# Recognition of a Bet v I family protein by a nanobody

The target is a Bet v I/Major latex protein domain-containing protein from Pentapetalae, and its site poses a mixed chemical problem. Aromatic and aliphatic side chains lie beside charged residues and a polar loop, so a binder must cover greasy surface while finding partners for the polar groups it buries.

Target sequence: MAYETKTQAKVSVGIQTLWKALSHDMRFIVPKAFSTHVRDIQLLEGDGGLHSILLFHLSDGASERYQKERIVEFDESSCSIGLEVTEGGKLDAGFSAYTTFFKLTAAAEAETVVDIRVVYQTDTGESLISTQKTTDPTLSFLNCLEAYLRNEV

Starting nanobody: QVQLAESGGGLVQAGGSLRLSCAASGRTDSIAALGWFRQAPGKERDFVAGIDWDDGSTYYADSVKGRFTITRDNYKNTLYLQMDSLKPEDTAVYYCKGLLIGPFPWDASKVWGQGTLVTVSS

Computed backbone of the complex, before any changes:
Amino acid sequence: MAYETKTQAKVSVGIQTLWKALSHDMRFIVPKAFSTHVRDIQLLEGDGGLHSILLFHLSDGASERYQKERIVEFDESSCSIGLEVTEGGKLDAGFSAYTTFFKLTAAAEAETVVDIRVVYQTDTGESLISTQKTTDPTLSFLNCLEAYLRNEV
Amino acid sequence: QVQLAESGGGLVQAGGSLRLSCAASGRTDSIAALGWFRQAPGKERDFVAGIDWDDGSTYYADSVKGRFTITRDNYKNTLYLQMDSLKPEDTAVYYCKGLLIGPFPWDASKVWGQGTLVTVSS
């Protein structure tokens, strides 16, 4: 059974800075902004754009985990990026598909509106029932990224 | 970490009832959902019932609708499965499963209990 959740966030960072952090510079910025959770993001395939595969090396201090994500949407003109989990992470937790889409719209010189859409499915024979838990982590991610980008001086 | 411990299994005659419990301990604030699965001899693990830990929405497999009731106690972090009108085909090891979601998008995992055997005799 397929599910879709949507939310919107306003981020006090200009659209060009935020876009680079979510797209071209993600694998460099995210490990720094989330150094206690993300050890590294390795580019396994592609040039960092559409169809690229990113390997997130994750740590909680006690164990190491990973999540592979493919960039399935990448549009510079609309500042849109889509990231599909292809291995590990969410797929080990009981999801059979999990894709997050971001679309950025400038609201002011130092203010961006981010439209977030999560599309997911659960494993055959299992039902996952926490649909509100798909957008809250993404909002928390953006909040922490905002704090990092505003204090990166 | 989260640990799940099931209890309440046993032998019951067809038409009877049992109540299963699943106690969660450890880092329970990461629990997004808890559910029951069952595995009959020689079969795969099948979904039985689940509950969203935040809003309490419940979900049931068609084979148990109207006969099983899933409930929770948030103070004890305990999931219950009331099984009524039991049939021999309900015989299985029943497992509690947790979906754990942390504060960031990459923080998702699952945890299983060790199972409790339910045998329904005719």

Numbering is sequential along each chain and follows no antibody scheme. All structures and changes in binding described here are computational predictions, not experimental observations.

At the start, the binder's CDR3 lays F104, P105 and W106 against a patch that includes target F34, H37 and F141, while binder D107 forms a salt bridge with target R65. CDR1 and CDR2 lie near target K133. Each variant is made from, and compared with, the working design, meaning the best so far.

## D to N at position 52

Binder D52, in CDR2, only grazes target I129 and S130. The amide is predicted to be beneficial and enters the working design. N52 hydrogen bonds to the backbone of target L128, probably because asparagine can donate a hydrogen bond where aspartate can only accept one.

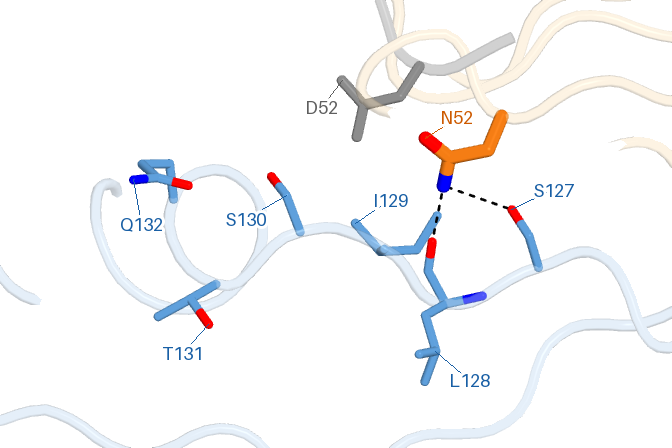
D to N at position 52 beside target L128, I129 and S130, with the old side chain gray, the new one orange and target residues blue. Throughout, dashed lines are the polar contacts of just the one model drawn; some don't hold up in repeat predictions, and the text doesn't count them.

## P to Q at position 105 and W to F at position 106

In CDR3, P105 rests on target P137 and F141, and its backbone hydrogen bonds to target K90. W106 contacts target F34, H37, V38, L58 and F141. This variant is predicted to bind much more weakly. Q105 gains a hydrogen bond to target T138 but leaves P137, and F106 reaches target F56 but loses H37 and F141. Either the lost proline rigidity or the smaller aromatic ring could be responsible.

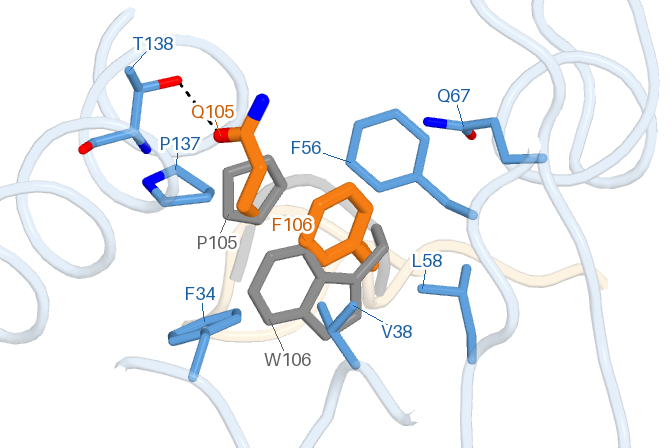
P to Q at 105 and W to F at 106 among target F34, V38, L58, P137 and T138.

## F to L at position 104

The ring of binder F104 lies against target F34, H37, S140, F141 and C144. Leucine is predicted to be neutral, and F104 stays. L104 keeps only the F34 and H37 contacts, which suggests that partial hydrophobic coverage is enough here.

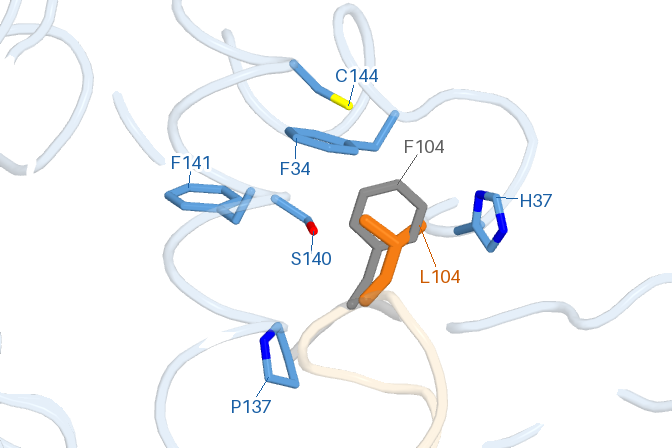
F to L at 104 near target F34, H37, F141 and C144.

## D to Q at position 54

In the working design, D54 of CDR2 hydrogen bonds to target S130 and lies against K133. The glutamine variant is predicted to bind more tightly and is carried forward. Q54 spans target S130, Q132 and K133, binder N52 now hydrogen bonds to S130, and the backbone of binder I101 bonds to K133. A longer, uncharged side chain may be cheaper to bury along this polar stretch.

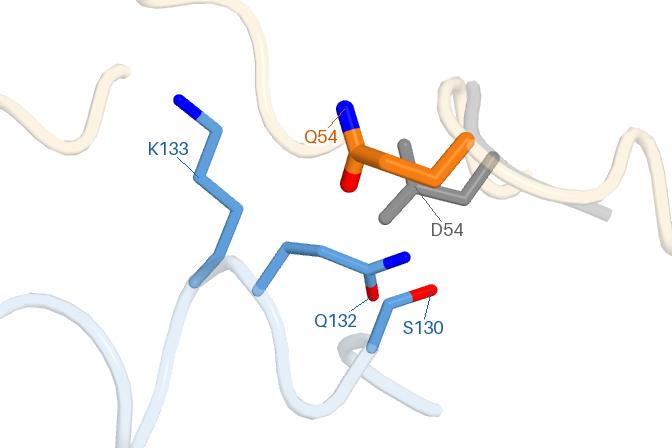
D to Q at 54 beside target S130, Q132 and K133.

## P to D at position 105

This mutation changes only the proline that sits on target P137 and F141. It is predicted to be strongly deleterious. The variant has no reliable modelled placement, so its contacts are unknown. Aspartate plausibly loosens the loop and brings charge to a nonpolar contact.

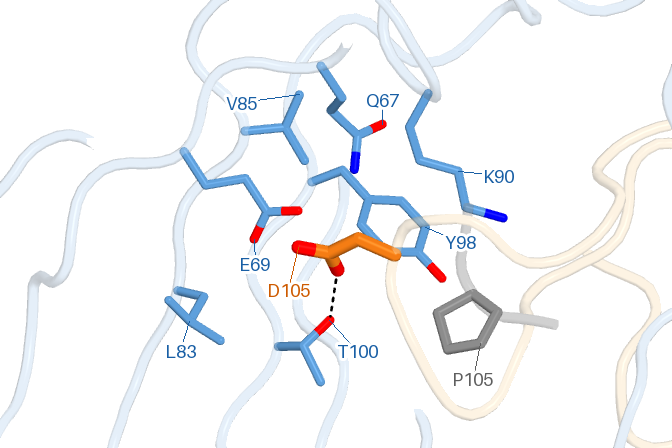
P to D at 105, with target Q67, E69, K90 and Y98 among the residues drawn.

## L to I at position 99 and A to R at position 108

Within CDR3, L99 contacts target A93, F95 and I129, and A108 lies against target K90. Together the mutations are predicted to weaken binding greatly, and no dependable complex emerges. Arginine beside a lysine could be repulsive, or isoleucine's branching could fit poorly, but the two effects cannot be separated.

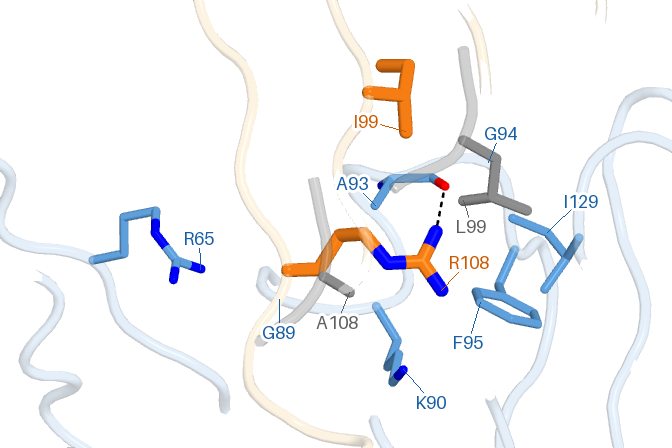
L to I at 99 and A to R at 108 near target K90, A93, F95 and I129.

## G to M at position 102

G102, in CDR3, makes only glancing contact with target P137. Much weaker binding is predicted with methionine. The binder shifts, M102 merely brushes target K90, and binder D29 and A32 lose their contacts with target K133. The loop may need a backbone shape that glycine adopts most easily.

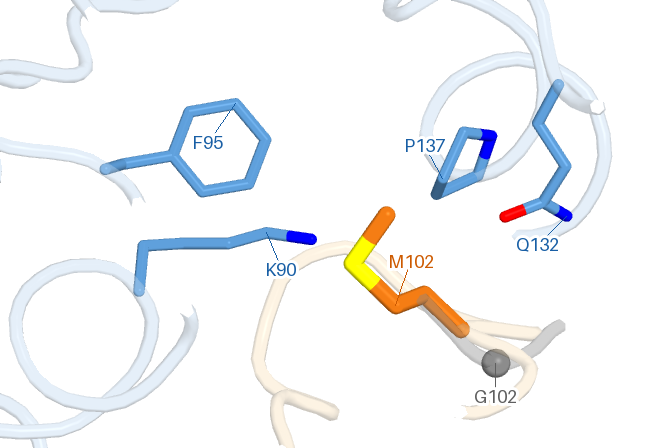
G to M at 102 near target K90, F95, Q132 and P137.

## A to V at position 32 and S to R at position 109

A32 of CDR1 rests on target K133, and S109 of CDR3 just reaches target A93. The pair is predicted to be highly deleterious. V32 adds contact with target I129, but binder D29 loses its backbone bond to K133. R109 forms a salt bridge with target D60 while approaching target R65. Charge repulsion or crowding in CDR1 may outweigh the gains.

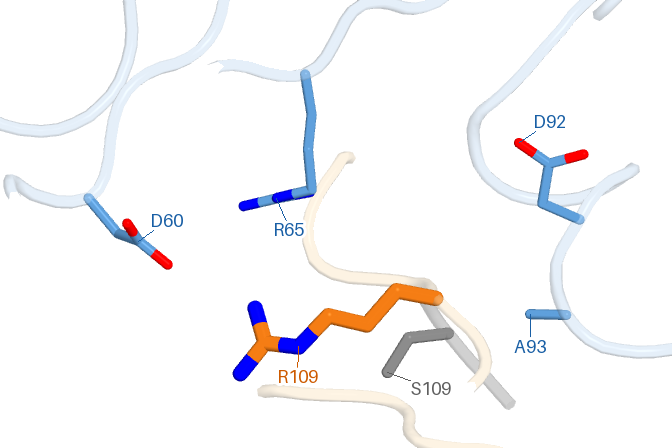
S to R at 109 near target D60, R65, D92 and A93.

## G to E at position 102

The binder glycine that skims target P137 now becomes acidic. This variant is predicted to bind far more weakly and cannot be placed with confidence. Since methionine also fares poorly, loss of glycine's flexibility or compactness is a likelier cause than charge alone.

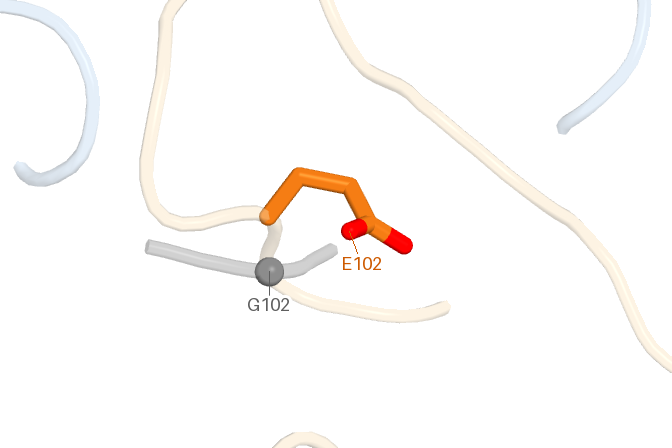
G to E at 102, with no target residue close enough to draw.

## S to K at position 57 and P to K at position 103

S57 of CDR2 has no persistent target contact, and P103 of CDR3 lightly touches target P137 and S140. The variant is predicted to bind more tightly, so both lysines join the working design. K57 remains without a steady partner, the backbone of K103 hydrogen bonds to target S140, and binder Y59 bonds to the backbone of target S127. Removing proline frees a backbone NH and may relax the loop, although neither mutation can be credited alone.

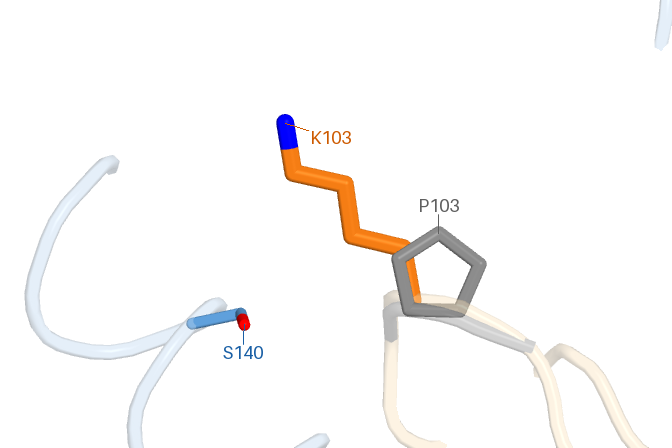
P to K at 103 beside target S140.

## P to T at position 105 and A to G at position 108

Binder P105 covers target P137 and F141, and both it and A108 contact target K90. The predicted effect is strongly deleterious, with no trustworthy binding geometry. Both mutations could make CDR3 more flexible, and the result agrees with the other variants lacking P105.

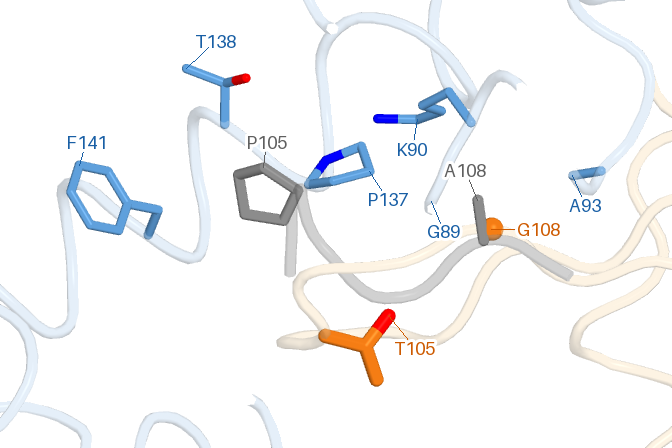
P to T at 105 and A to G at 108, overlaid on the earlier design's pose near target K90, P137 and F141.

## I to L at position 101 and K to I at position 110

In CDR3, I101 fits against target K90, F95 and K133, while K110 lies on target A93. Binding is predicted to be much weaker. I110 still touches A93, but the binder moves, L101 contacts target F95 and Y120, and hydrogen bonds to target S130, K133 and S140 disappear. Either the altered branching or the lost charge might unsettle the arrangement.

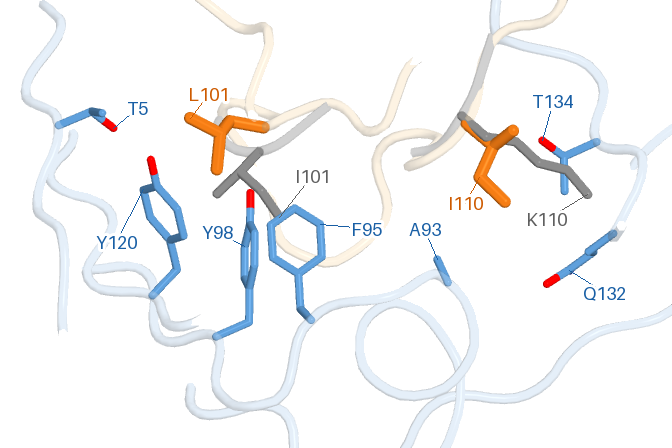
I to L at 101 and K to I at 110 near target A93, F95 and Y120, with the old binder overlaid on the new pose.

## S to Y at position 109

Binder S109 has only slight contact with target A93. Tyrosine is predicted to be neutral and is not kept. Y109 lies against target R65 and hydrogen bonds to it, while binder contacts with target S127 to I129 rearrange. Gains and losses may cancel, but there is evidently room for a large uncharged residue.

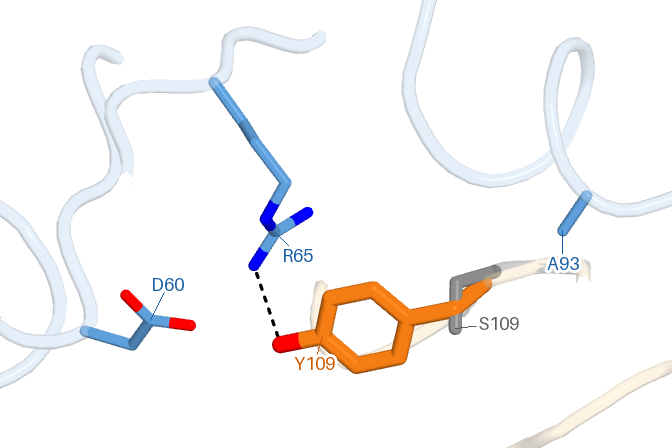
S to Y at 109 near target D60, R65 and A93.

## L to F at position 99

Binder L99 now contacts target A93, G94, F95 and I129. The phenylalanine variant is predicted to bind more weakly. F99 keeps A93 and G94 and reaches target L128, but loses F95 and I129. A flat, rigid ring seems to fit this space less well than leucine.

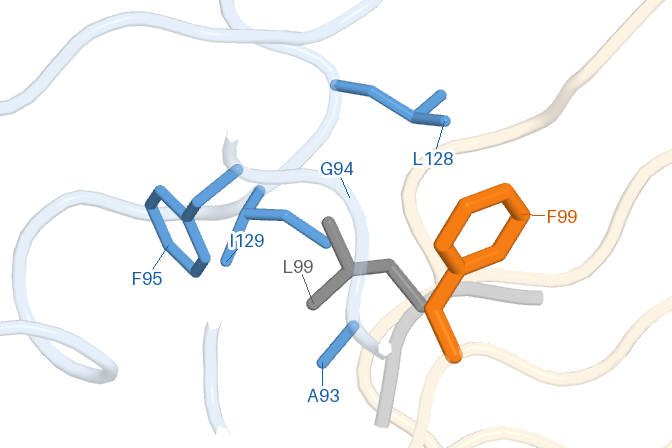
L to F at 99 among target A93, G94, F95, L128 and I129.

## F to G at position 104

This mutation removes the binder side chain that covers target F34, H37, S140, F141 and C144. It is predicted to be severely deleterious. G104 scarcely meets target P137 and S140. Given that leucine is tolerated, the position appears to need hydrophobic bulk, though not necessarily a ring.

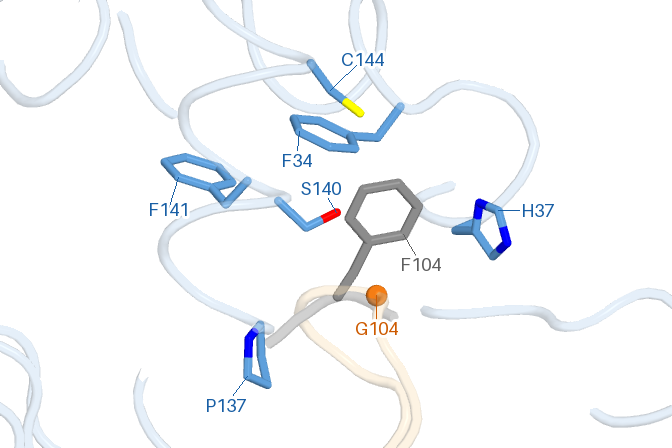
F to G at 104 near target F34, H37, F141 and C144.

## A to N at position 33

A33 of CDR1 sits at the fringe of target L128 and I129. The mutation is predicted to be neutral, and alanine remains. N33 hydrogen bonds to the backbone of L128, but binder N52 loses its bond to the same residue, so one bond probably just replaces another.

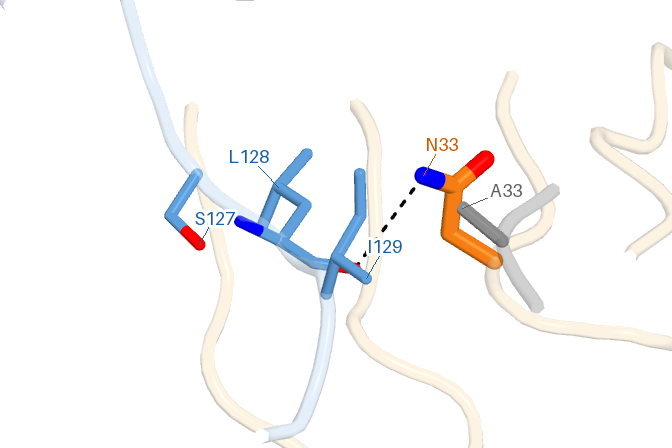
A to N at 33 beside target S127, L128 and I129.

## A to S at position 32

The methyl group of binder A32 rests on target K133. Serine is predicted to be deleterious. S32 keeps that contact, while binder N52 loses its bond to the backbone of target L128. The hydroxyl may disturb this network, although the contacts do not show how.

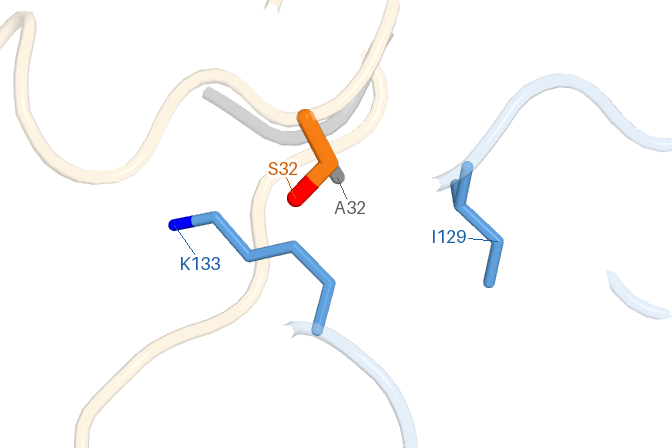
A to S at 32 near target I129 and K133.

## K to R at position 110

Binder K110 lies against target A93. The predicted effect of arginine is neutral, and lysine stays. R110 keeps the contact and adds a hydrogen bond to the backbone of target D92, which may gain little over bonding to water.

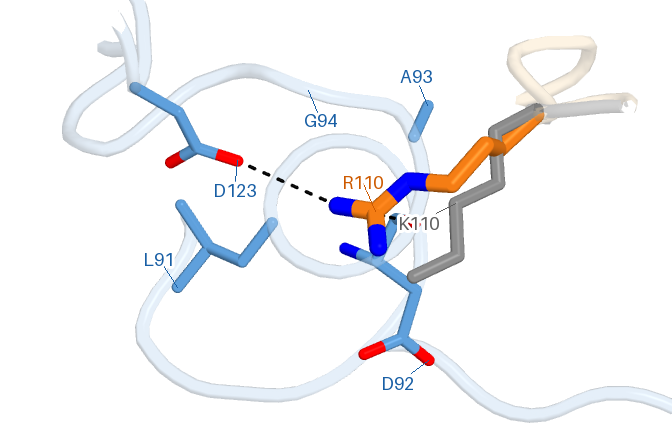
K to R at 110 near target D92, A93 and D123.

## The resulting design

The best design carries D to N at position 52, D to Q at position 54, S to K at position 57 and P to K at position 103. It is predicted to bind much more tightly than the starting nanobody, and its interface is modelled with confidence.

Final sequence: QVQLAESGGGLVQAGGSLRLSCAASGRTDSIAALGWFRQAPGKERDFVAGINWQDGKTYYADSVKGRFTITRDNYKNTLYLQMDSLKPEDTAVYYCKGLLIGKFPWDASKVWGQGTLVTVSS

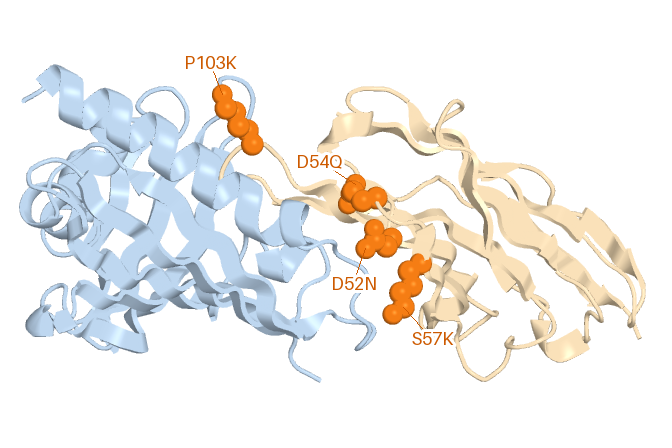
The final complex, with the target pale blue, the binder pale orange and side chains that differ from the start as orange spheres.

## What the predictions favor at this site

CDR3 carries the hydrophobic center of the interface. The predictions favor glycine at binder position 102, a bulky nonpolar residue such as F or L at 104, proline at 105 and leucine at 99. Binder I101, W106 and A108 also seem worth keeping, though they are changed only in paired mutations. Binder D107 retains its salt bridge to target R65 but is untested.

Along the target's loop from S127 to S130, and at neighboring K133, the predictions favor uncharged amides over aspartate at binder positions 52 and 54, with alanine at 32. Lysines at 57 and 103 are favored as a pair, while 33, 109 and 110 allow some variation.

The predictions argue against adding a side chain at binder position 102, stripping the one at 104, replacing P105 or placing a ring at 99. Arginine near target R65 or K90 is also suspect, on weaker evidence. An added hydrogen bond is not enough in itself, especially when it displaces one the binder already makes.